Mutations at the interface between a minibinder and a PaaI family thioesterase

A tyrosine near the C-terminus of the target, a PaaI family thioesterase from Gammaproteobacteria, marks the site studied here. It lies between arginines in the sequence and beside a patch of small nonpolar side chains. The binder is a 73-residue minibinder with one strand and three helices. All structures and outcomes below are computed, and none has been verified by measurement.

Target: MAIQDHYDPDFQVCYGCGARNDKGLHLKSYIDGDRVVAEYLPQAHEMGVPGVAYGGLIASLIDCHGIATGAAHFLAEYSGHPPRCVTASLHVEYRAPTPIDGTPMTLTARVTDSSARKAVVEVQVYAGGTLTAEGRVVAVRYRG

Starting binder: GTVVISAMTEEDIDRLDELMDKFPNDPEIDKDFDDFMDAYFKGEPEKAPAFSKSDDADVRELRRLMEKMMANQ

Structure prediction before any mutation:
Amino acid sequence: MAIQDHYDPDFQVCYGCGARNDKGLHLKSYIDGDRVVAEYLPQAHEMGVPGVAYGGLIASLIDCHGIATGAAHFLAEYSGHPPRCVTASLHVEYRAPTPIDGTPMTLTARVTDSSARKAVVEVQVYAGGTLTAEGRVVAVRYRG
Amino acid sequence: GTVVISAMTEEDIDRLDELMDKFPNDPEIDKDFDDFMDAYFKGEPEKAPAFSKSDDADVRELRRLMEKMMANQ
């Protein structure tokens, strides 16, 4: 079950990952050992230039994946219910084109620093084994 | 290329983190923090609390940085 599936309904309206947003991207992130992983297949209408995924799409996915990773980090304090997190900052480095050619994007993330309410999350985005983008998301938790 | 999407500088984030750690188990600060966030999430920022310990300059700074963080949302 994806981390986003455990969010309260009020948190399920996000454009990037909200299950209750019919027009959203519906990103689903999964705990995999000490990392959090997701897959996303970019669609033809999500191009920035012909055949290449829009940078804003990639940033949206990094943001939501980073927040989900931060929420999972704090999970043990909330008895199996991930707390609400908000983005304090989002940095994205574009490394290579992400093609729209049937190859899914794979995202992997890990918390690299944390405090009582803050998690710093590093995110990597791959297309077919090529690192195409990286992100750093600072997540701040509040009431779960 | 690099894209930064943040109302907060790295210094702001570091200061916010420092302030959040200064009051780690204070139930009044925790309640005010959570109520503030709930008010903004619900689209009702005018209902955000003034924080009960606002005599403390650090508490006032915490609230101000939280407002700056929410401009990012």
């Amino acid at each position: 079950m994806a981390i986003q599936d455990h969010y309260d309904p009020d948190f399920q309206v996000c454009y990037g990952c909200g299950a209750r947003n019919d027009k959203g991207l519906h990103l689903k992130s999964y705990i995999d050992g000490d990392r959090v992983v997701a897959e996303y297949l970019p669609q033809a209408h999500e191009m920035g230039v012909p055949g290449v995924a829009y940078g804003g799409l990639i940033a949206s996915l990094i943001d939501c994946h980073g927040i989900a990773t931060g929420a999972a980090h704090f999970l043990a304090e909330y008895s199996g219910h991930p707390p609400r997190c908000v983005t304090a900052s989002l940095h994205v480095e574009y490394r290579a084109p992400t093609p729209i050619d049937g190859t899914p994007m794979t995202l992997t993330a890990r918390v690299t620093d944390s405090s009582a309410r803050k998690a710093v999350v590093e995110v990597q985005v791959y297309a077919g084994g090529t690192l195409t983008a990286e992100g750093r998301v600072v997540a701040v938790r509040y009431r779960g | 290329g690099t894209v930064v999407i943040s109302a907060m500088t790295e210094e702001d984030i570091d200061r916010l983190d420092e302030l959040m750690d200064k009051f780690p188990n204070d139930p009044e600060i925790d309640k005010d923090f959570d109520d503030f966030m709930d008010a903004y999430f619900k689209g009702e920022p005018e209902k955000a609390p003034a924080f009960s310990k606002s005599d403390d300059a650090d508490v006032r700074e915490l609230r101000r940085l939280m407002e700056k963080m929410m401009a990012n949302q």

At the start, the binder's N-terminal strand pairs with the target strand running from Leu90 to Tyr94. Its helices cover the target's Val86, Ala88, Val140 and Tyr142, and its aspartates meet the target's Arg84, Arg117, Lys118 and Arg143. Each design is made from the best design so far and compared with it.

Design 1. The variant with leucine in place of Asp17 and tryptophan in place of Met37 shows a loss in predicted affinity. In the first helix, Leu17 packs against the target's Lys118 and Val138 but gives up the salt bridge to Lys118 and the hydrogen bond to Ser115. In the second helix, Trp37 meets the same Val86 and Tyr142 as methionine did. The binder's Ser6 also loses its contacts. Either the missing charge or the added bulk could be responsible, and neither mutation is kept.

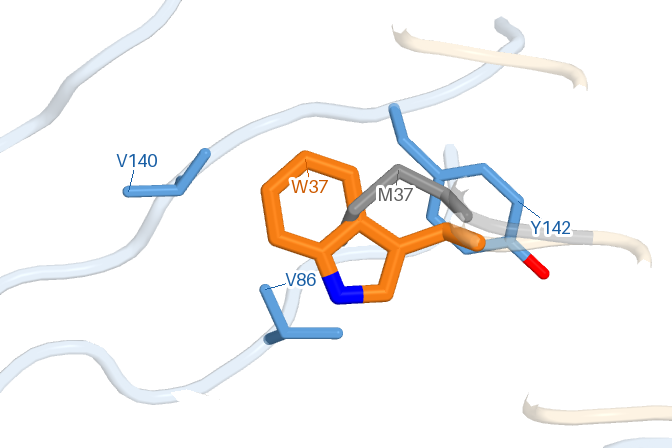
Tryptophan in place of Met37 near the target's Val86, Val140 and Tyr142, with the old side chain gray, the new one orange and target residues blue. In every panel, a dashed line is a polar contact in that particular model; the discussion ignores those that don't recur across predictions.

Design 2. In terms of binding, methionine in place of Asp21 and tryptophan in place of Phe41 presumably leave the binder on par with the best design so far. Met21 rests against the target's Ser115, which the aspartate only grazed. Trp41 lies on the target's Phe11, as phenylalanine did, so the larger ring finds no new partner. The starting sequence stands.

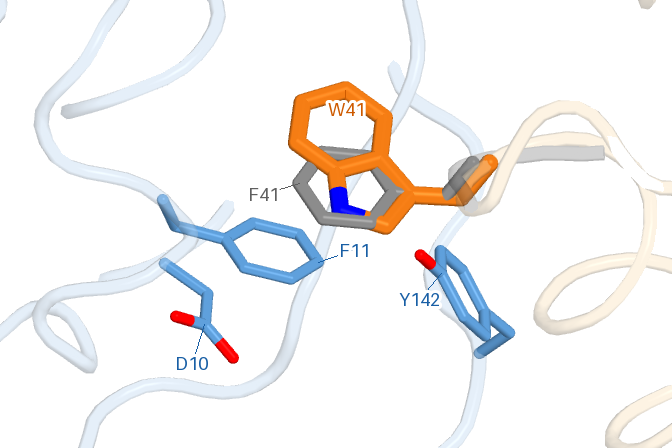
Tryptophan in place of Phe41, with the target's Asp10, Phe11 and Tyr142.

Design 3. Binding, given asparagine in place of Asp30, is predicted to stay level. This second-helix position loses its salt bridge to the target's Arg117, while the binder's Asp21 gains a hydrogen bond to the backbone of Ala116. The charge may be dispensable because the binder's Asp34 also pairs with Arg117. The mutation is not adopted here.

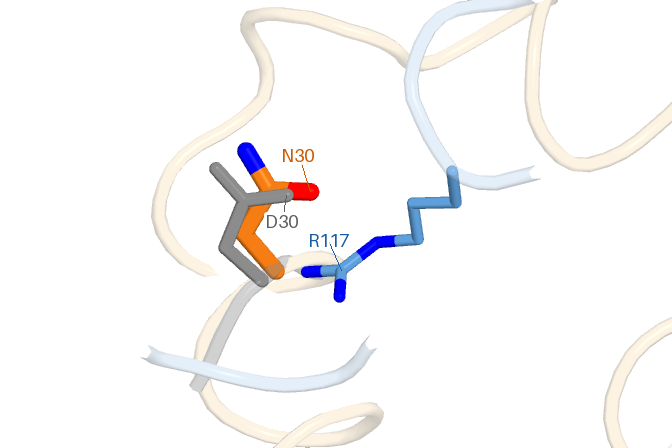
Asparagine in place of Asp30, beside the target's Arg117.

Design 4. Tyrosine in place of Ile5 and histidine in place of Ser6 bring a loss in predicted affinity. Ile5 formed a backbone hydrogen bond with the target's Leu90 and packed against it, while Ser6 bonded to the backbone of Ala88 and touched Ser89. Neither replacement holds a stable contact, and the binder's first three residues lose their hydrogen bonds too. One or both rings probably do not fit where the strands meet, and both are discarded.

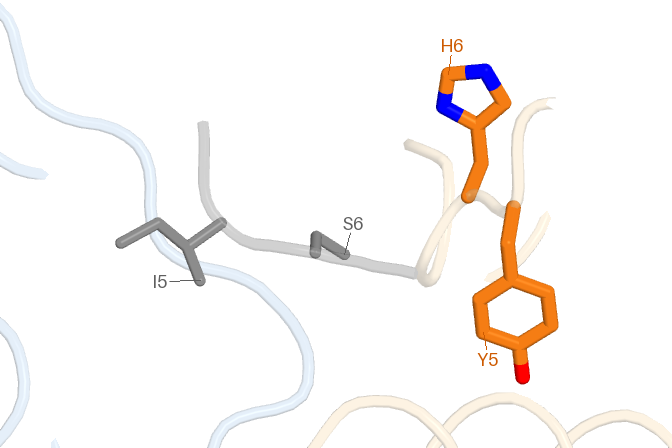
Tyrosine in place of Ile5 and histidine in place of Ser6, with the old binder laid onto the new pose and no target residue close enough to draw.

Design 5. Methionine in place of Gln73 presumably makes the binder no better or worse at binding. The C-terminal residue exchanges a hydrogen bond to the backbone of the target's Thr87 for nonpolar contact with Val86. The two interactions appear to be of similar value, and glutamine stays.

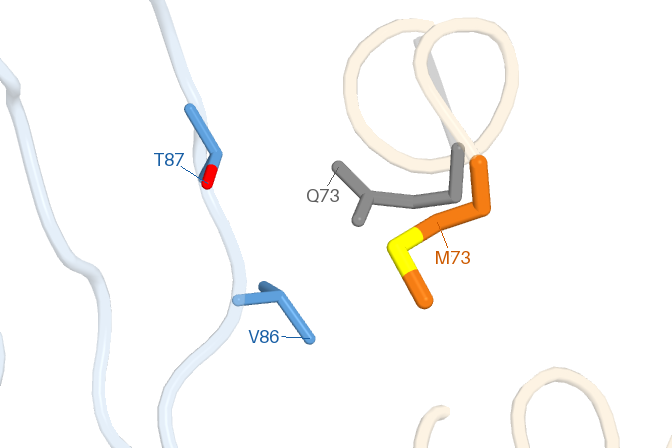
Methionine in place of Gln73, with the target's Val86 and Thr87.

Design 6. With phenylalanine in place of Met20, predicted binding holds steady. Both side chains extend from the first helix to lie against the target's Arg117 and Val140. The nonpolar stem of the arginine and the valine seem to accept a ring as readily as a flexible chain. Met20 is retained.

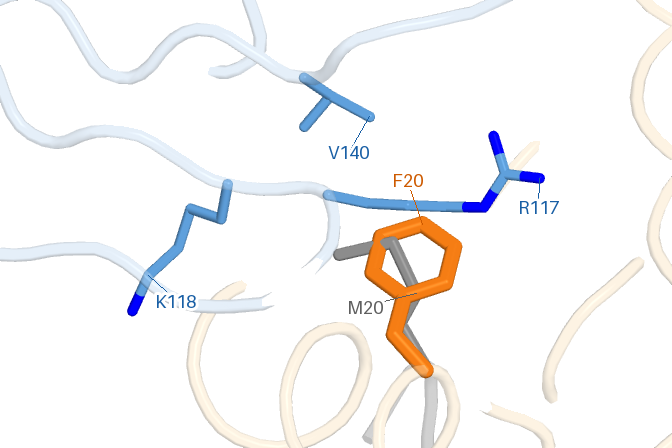
Phenylalanine in place of Met20, with the target's Arg117, Lys118 and Val140.

Design 7. The variant with valine in place of Ile13 and glutamate in place of Asp34 is at parity in predicted affinity. Val13 settles against the target's Ala88 and Val138, whereas isoleucine made only marginal contacts. Glu34 keeps the salt bridge to Arg117 and the hydrogen bond to the Arg143 backbone, and adds contact with Tyr142, but loses the salt bridge to Arg143. Gains and losses may cancel, and neither mutation is carried forward.

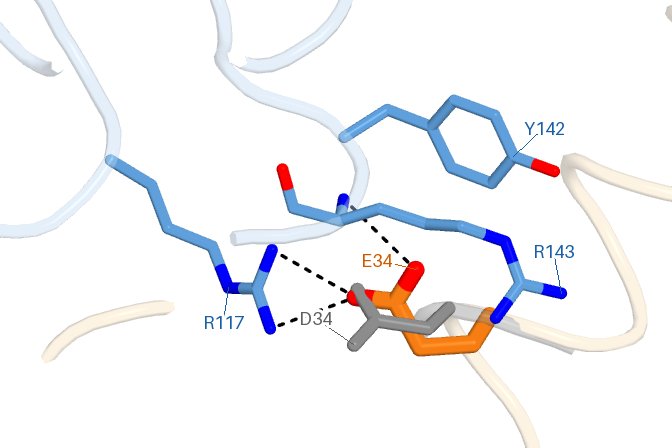
Glutamate in place of Asp34, with the target's Arg117, Tyr142 and Arg143.

Design 8. In terms of binding, leucine in place of Glu10 and glutamine in place of Phe33 presumably make the binder inferior to the best design so far. Glu10 formed a salt bridge with the target's Arg136, and Phe33 lay against Arg117 and Tyr142. The variant has no reliably placed complex, so its contacts cannot be read. Removing a charge pair or making a central nonpolar residue polar could each account for this, and both mutations are dropped.

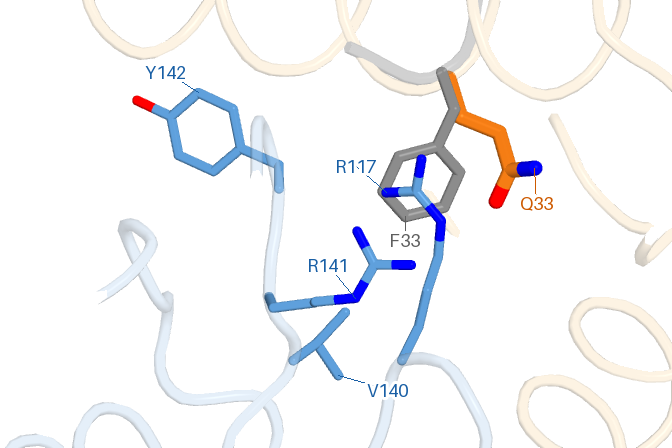
Glutamine in place of Phe33, with the target's Arg117, Val140, Arg141 and Tyr142.

Design 9. Binding, given leucine in place of Met37, is expected to stay level. Leucine covers the target's Val86 and Tyr142 just as methionine does, suggesting that either medium-sized nonpolar chain suits this spot. The binder's Asp34 and Asp38 gain contacts with Tyr142, while a salt bridge to Arg143 and a hydrogen bond to Ala88 disappear. Met37 stays.

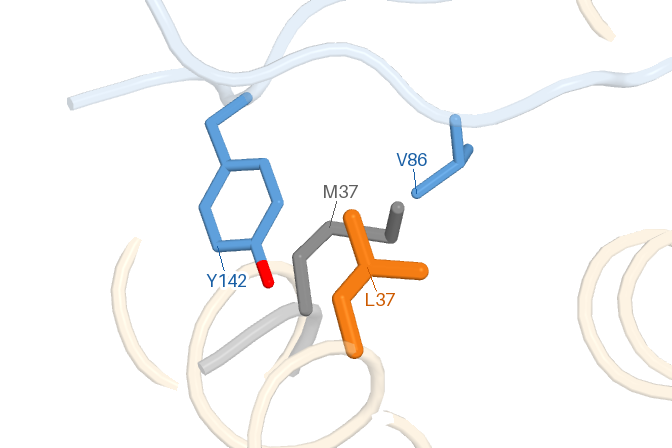
Leucine in place of Met37, with the target's Val86 and Tyr142.

Design 10. Methionine in place of Phe41 brings a gain in predicted affinity. The side chain leaves the target's Phe11 and joins the binder's Met37 on Val86 and Tyr142. A flexible chain apparently reaches this patch where neither phenylalanine nor tryptophan does, and the gain comes although Asp34 loses its salt bridge to Arg143. This becomes the best design so far.

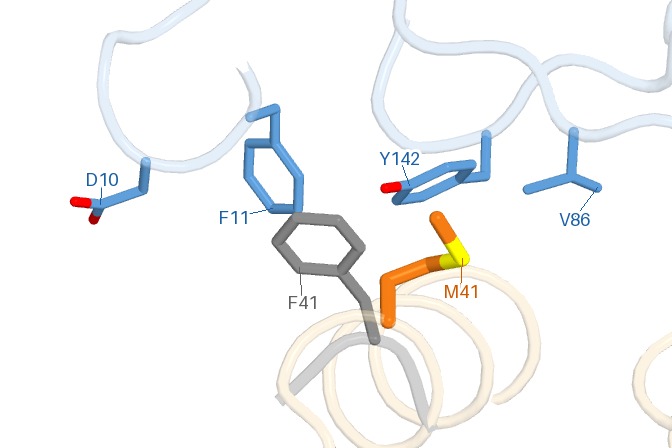
Methionine in place of Phe41, with the target's Asp10, Phe11, Val86 and Tyr142.

Design 11. Phenylalanine in place of Met69 presumably makes the binder inferior at binding the target. From the third helix, the ring touches the same Val86, Ala88 and Val140 as methionine and adds Thr87. However, the binder's first three residues lose their hydrogen bonds to the target strand. The rigid ring may shift the binder enough to disturb that pairing, so extra local contact can carry a distant cost. Met69 is kept.

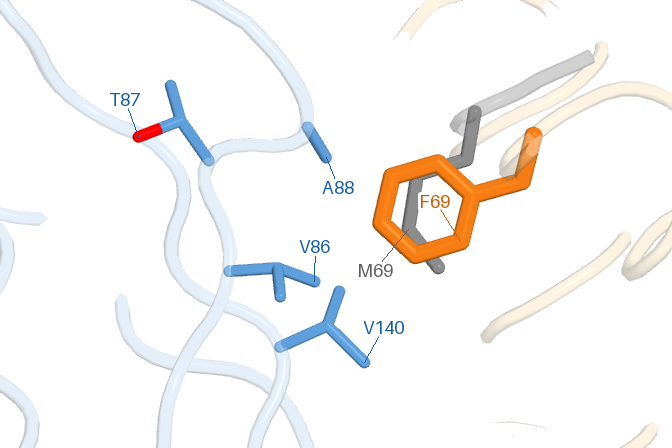
Phenylalanine in place of Met69, with the target's Val86, Thr87, Ala88 and Val140.

Design 12. Binding, given asparagine in place of both Asp21 and Asp30, is predicted to rise. Asn21 only brushes the target's Ser115 and Ala116, as aspartate did, and Asn30 gives up the salt bridge to Arg117. The binder's Asp34 gains a backbone hydrogen bond to Arg143. These contacts explain little of the gain. Asn30 alone was neutral in design 3, which hints at Asn21 or the combination, but Asn21 is not tested alone. Both mutations are carried forward.

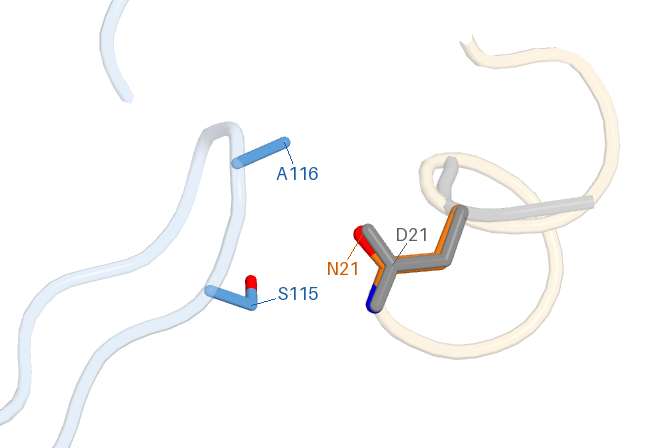
Asparagine in place of Asp21, with the target's Ser115 and Ala116.

Design 13. The variant with phenylalanine in place of Val3 and aspartate in place of Met69 shows a large loss in predicted affinity. Val3 paired with the backbone of the target's Val92 and packed against Tyr94, while Met69 covered Val86, Ala88 and Val140. No dependable pose emerges for the variant. A charge on that nonpolar patch is likely to be costly, although a ring may also crowd the strand. Neither mutation is kept.

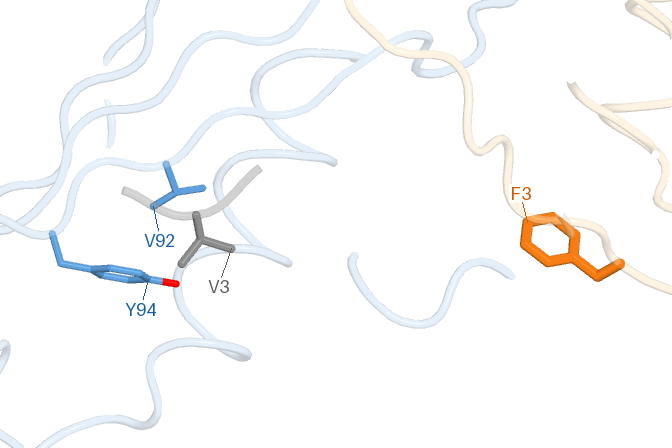
Phenylalanine in place of Val3 near the target's Val92 and Tyr94, with the variant laid onto the earlier design's pose.

Design 14. In terms of binding, threonine in place of Val4 presumably leaves the binder on par with the best design so far. Threonine has the same branched, strand-friendly shape, keeps the contact with the target's His91 and adds a hydrogen bond to it. That bond may only replace one with water. Val4 remains.

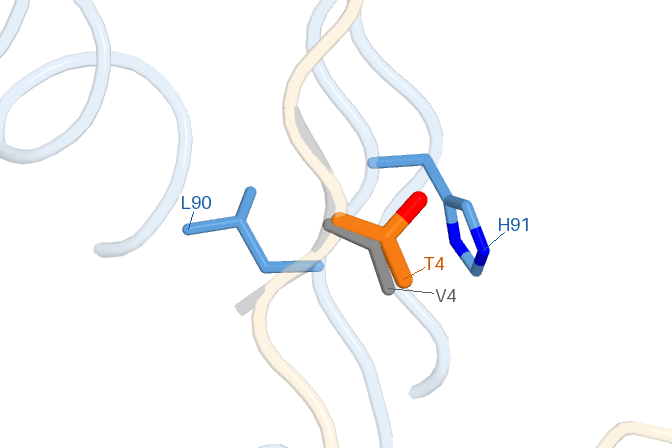
Threonine in place of Val4, with the target's Leu90 and His91.

Design 15. With asparagine in place of Val3 and glycine in place of Gln73, predicted binding drops sharply. Asn3 leaves the target's Val92 and Tyr94 and merely grazes Thr87, and Gly73 makes no lasting contact. The binder's Gly1 and Ile5 also lose their backbone pairing. Asparagine is polar and a poor strand former, which makes it the likelier cause, though the two mutations are not separated. Both are discarded.

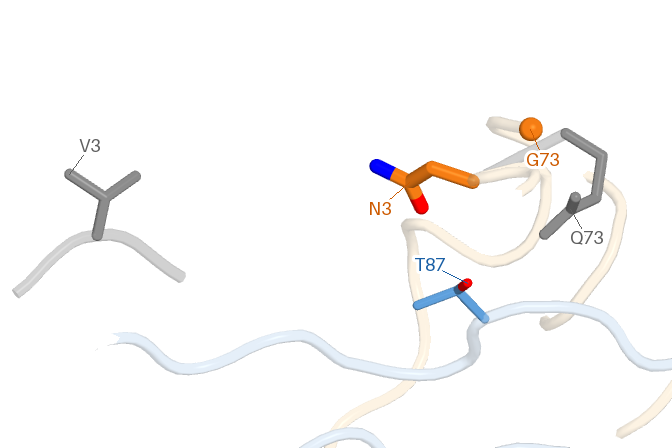
Asparagine in place of Val3 and glycine in place of Gln73, with the target's Thr87 and the old binder laid onto the new pose.

Design 16. Leucine in place of Val3 and serine in place of Asp35 give parity in predicted affinity. Leu3 preserves both the backbone bond to the target's Val92 and the packing against Tyr94, consistent with a preference for an aliphatic side chain. Ser35 loses the salt bridge to Arg143, which may matter little because the binder's Asp38 also pairs with that arginine. Neither mutation is adopted.

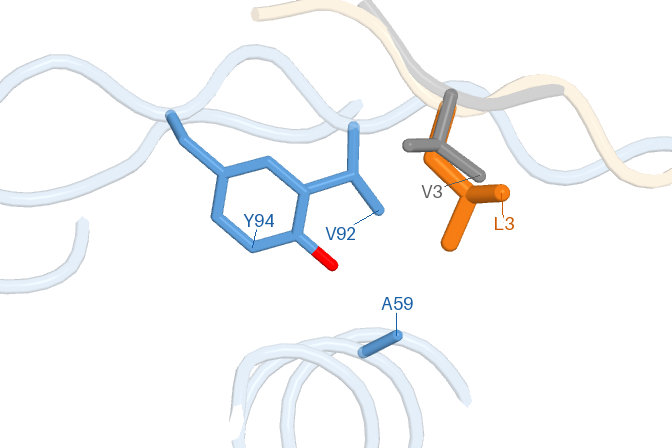
Leucine in place of Val3, with the target's Ala59, Val92 and Tyr94.

Design 17. Alanine in place of Pro24 presumably makes the binder superior in binding to the best design so far. In the loop between the first two helices, proline had no stable target contact, and alanine only skims the target's Ala116. The binder's Phe33, however, now reaches Val140. Removing the proline ring may let the helices settle more closely, so the benefit is probably indirect. The mutation is carried forward.

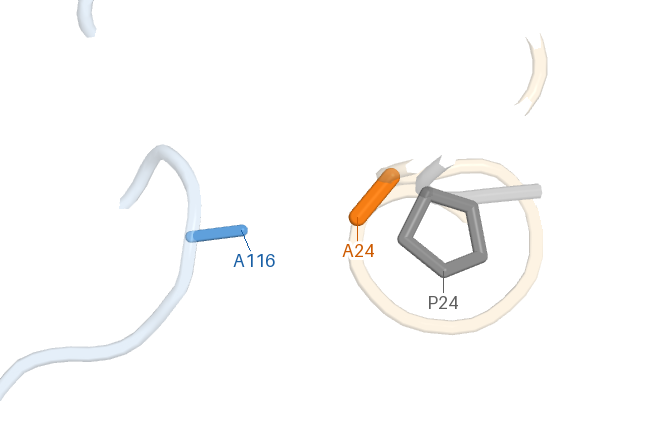
Alanine in place of Pro24, with the target's Ala116.

Design 18. Binding, given serine in place of Thr2, is predicted to stay level. Threonine hydrogen-bonds to the target's Glu93, whereas serine simply rests against it. That side-chain bond appears to contribute little, and Thr2 is retained.

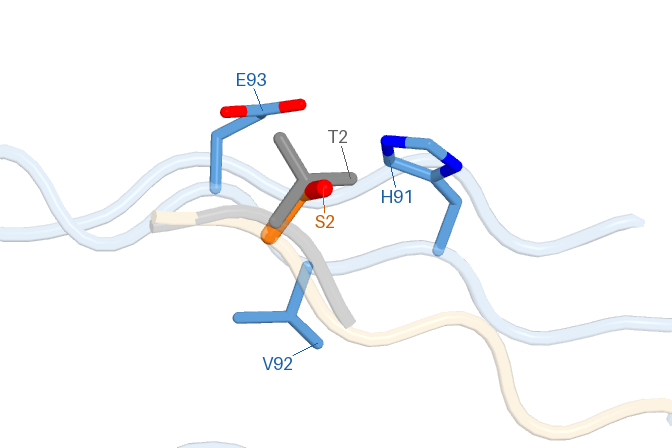
Serine in place of Thr2, with the target's His91, Val92 and Glu93.

The best design overall is design 17, which differs from the start by Asn21, Ala24, Asn30 and Met41. It is predicted to bind far better than the starting binder, and its interface is modelled with confidence. In this complex, Asn21 hydrogen-bonds to the backbone of the target's Ala116, and Asn30 to Arg117.

Final binder: GTVVISAMTEEDIDRLDELMNKFANDPEINKDFDDFMDAYMKGEPEKAPAFSKSDDADVRELRRLMEKMMANQ

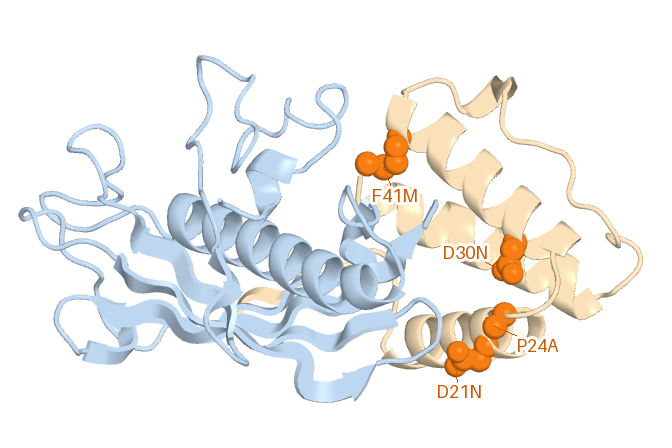
The whole final complex, with the target pale blue, the binder pale orange and the side chains that differ from the start as orange spheres.

For this target, the predictions favor an intact binder strand paired with Leu90, Val92 and Tyr94. That strand does best with valine or leucine at position 3, isoleucine at 5 and serine at 6, while positions 2 and 4 tolerate small polar residues. Designs that disrupt the pairing all fare worse, including those with rings at 5 and 6 or asparagine at 3.

Over the target's Val86, Ala88, Val140 and Tyr142, the predictions favor mostly flexible nonpolar side chains on the binder: methionine at 41 and 69, methionine or leucine at 37, and methionine or phenylalanine at 20, alongside Phe33. Phenylalanine at 69 is disfavored. Aspartate at 69, tryptophan at 37 and glutamine at 33 are also best avoided, though each appears only with a second mutation.

Around the rim, the favored design keeps Asp17 facing the target's Lys118, Asp34 facing Arg117, and Asp38 facing Arg84 and Arg143. Not every salt bridge is needed, since the predictions favor neutral asparagines together at binder positions 21 and 30, with alanine rather than proline in the loop at 24.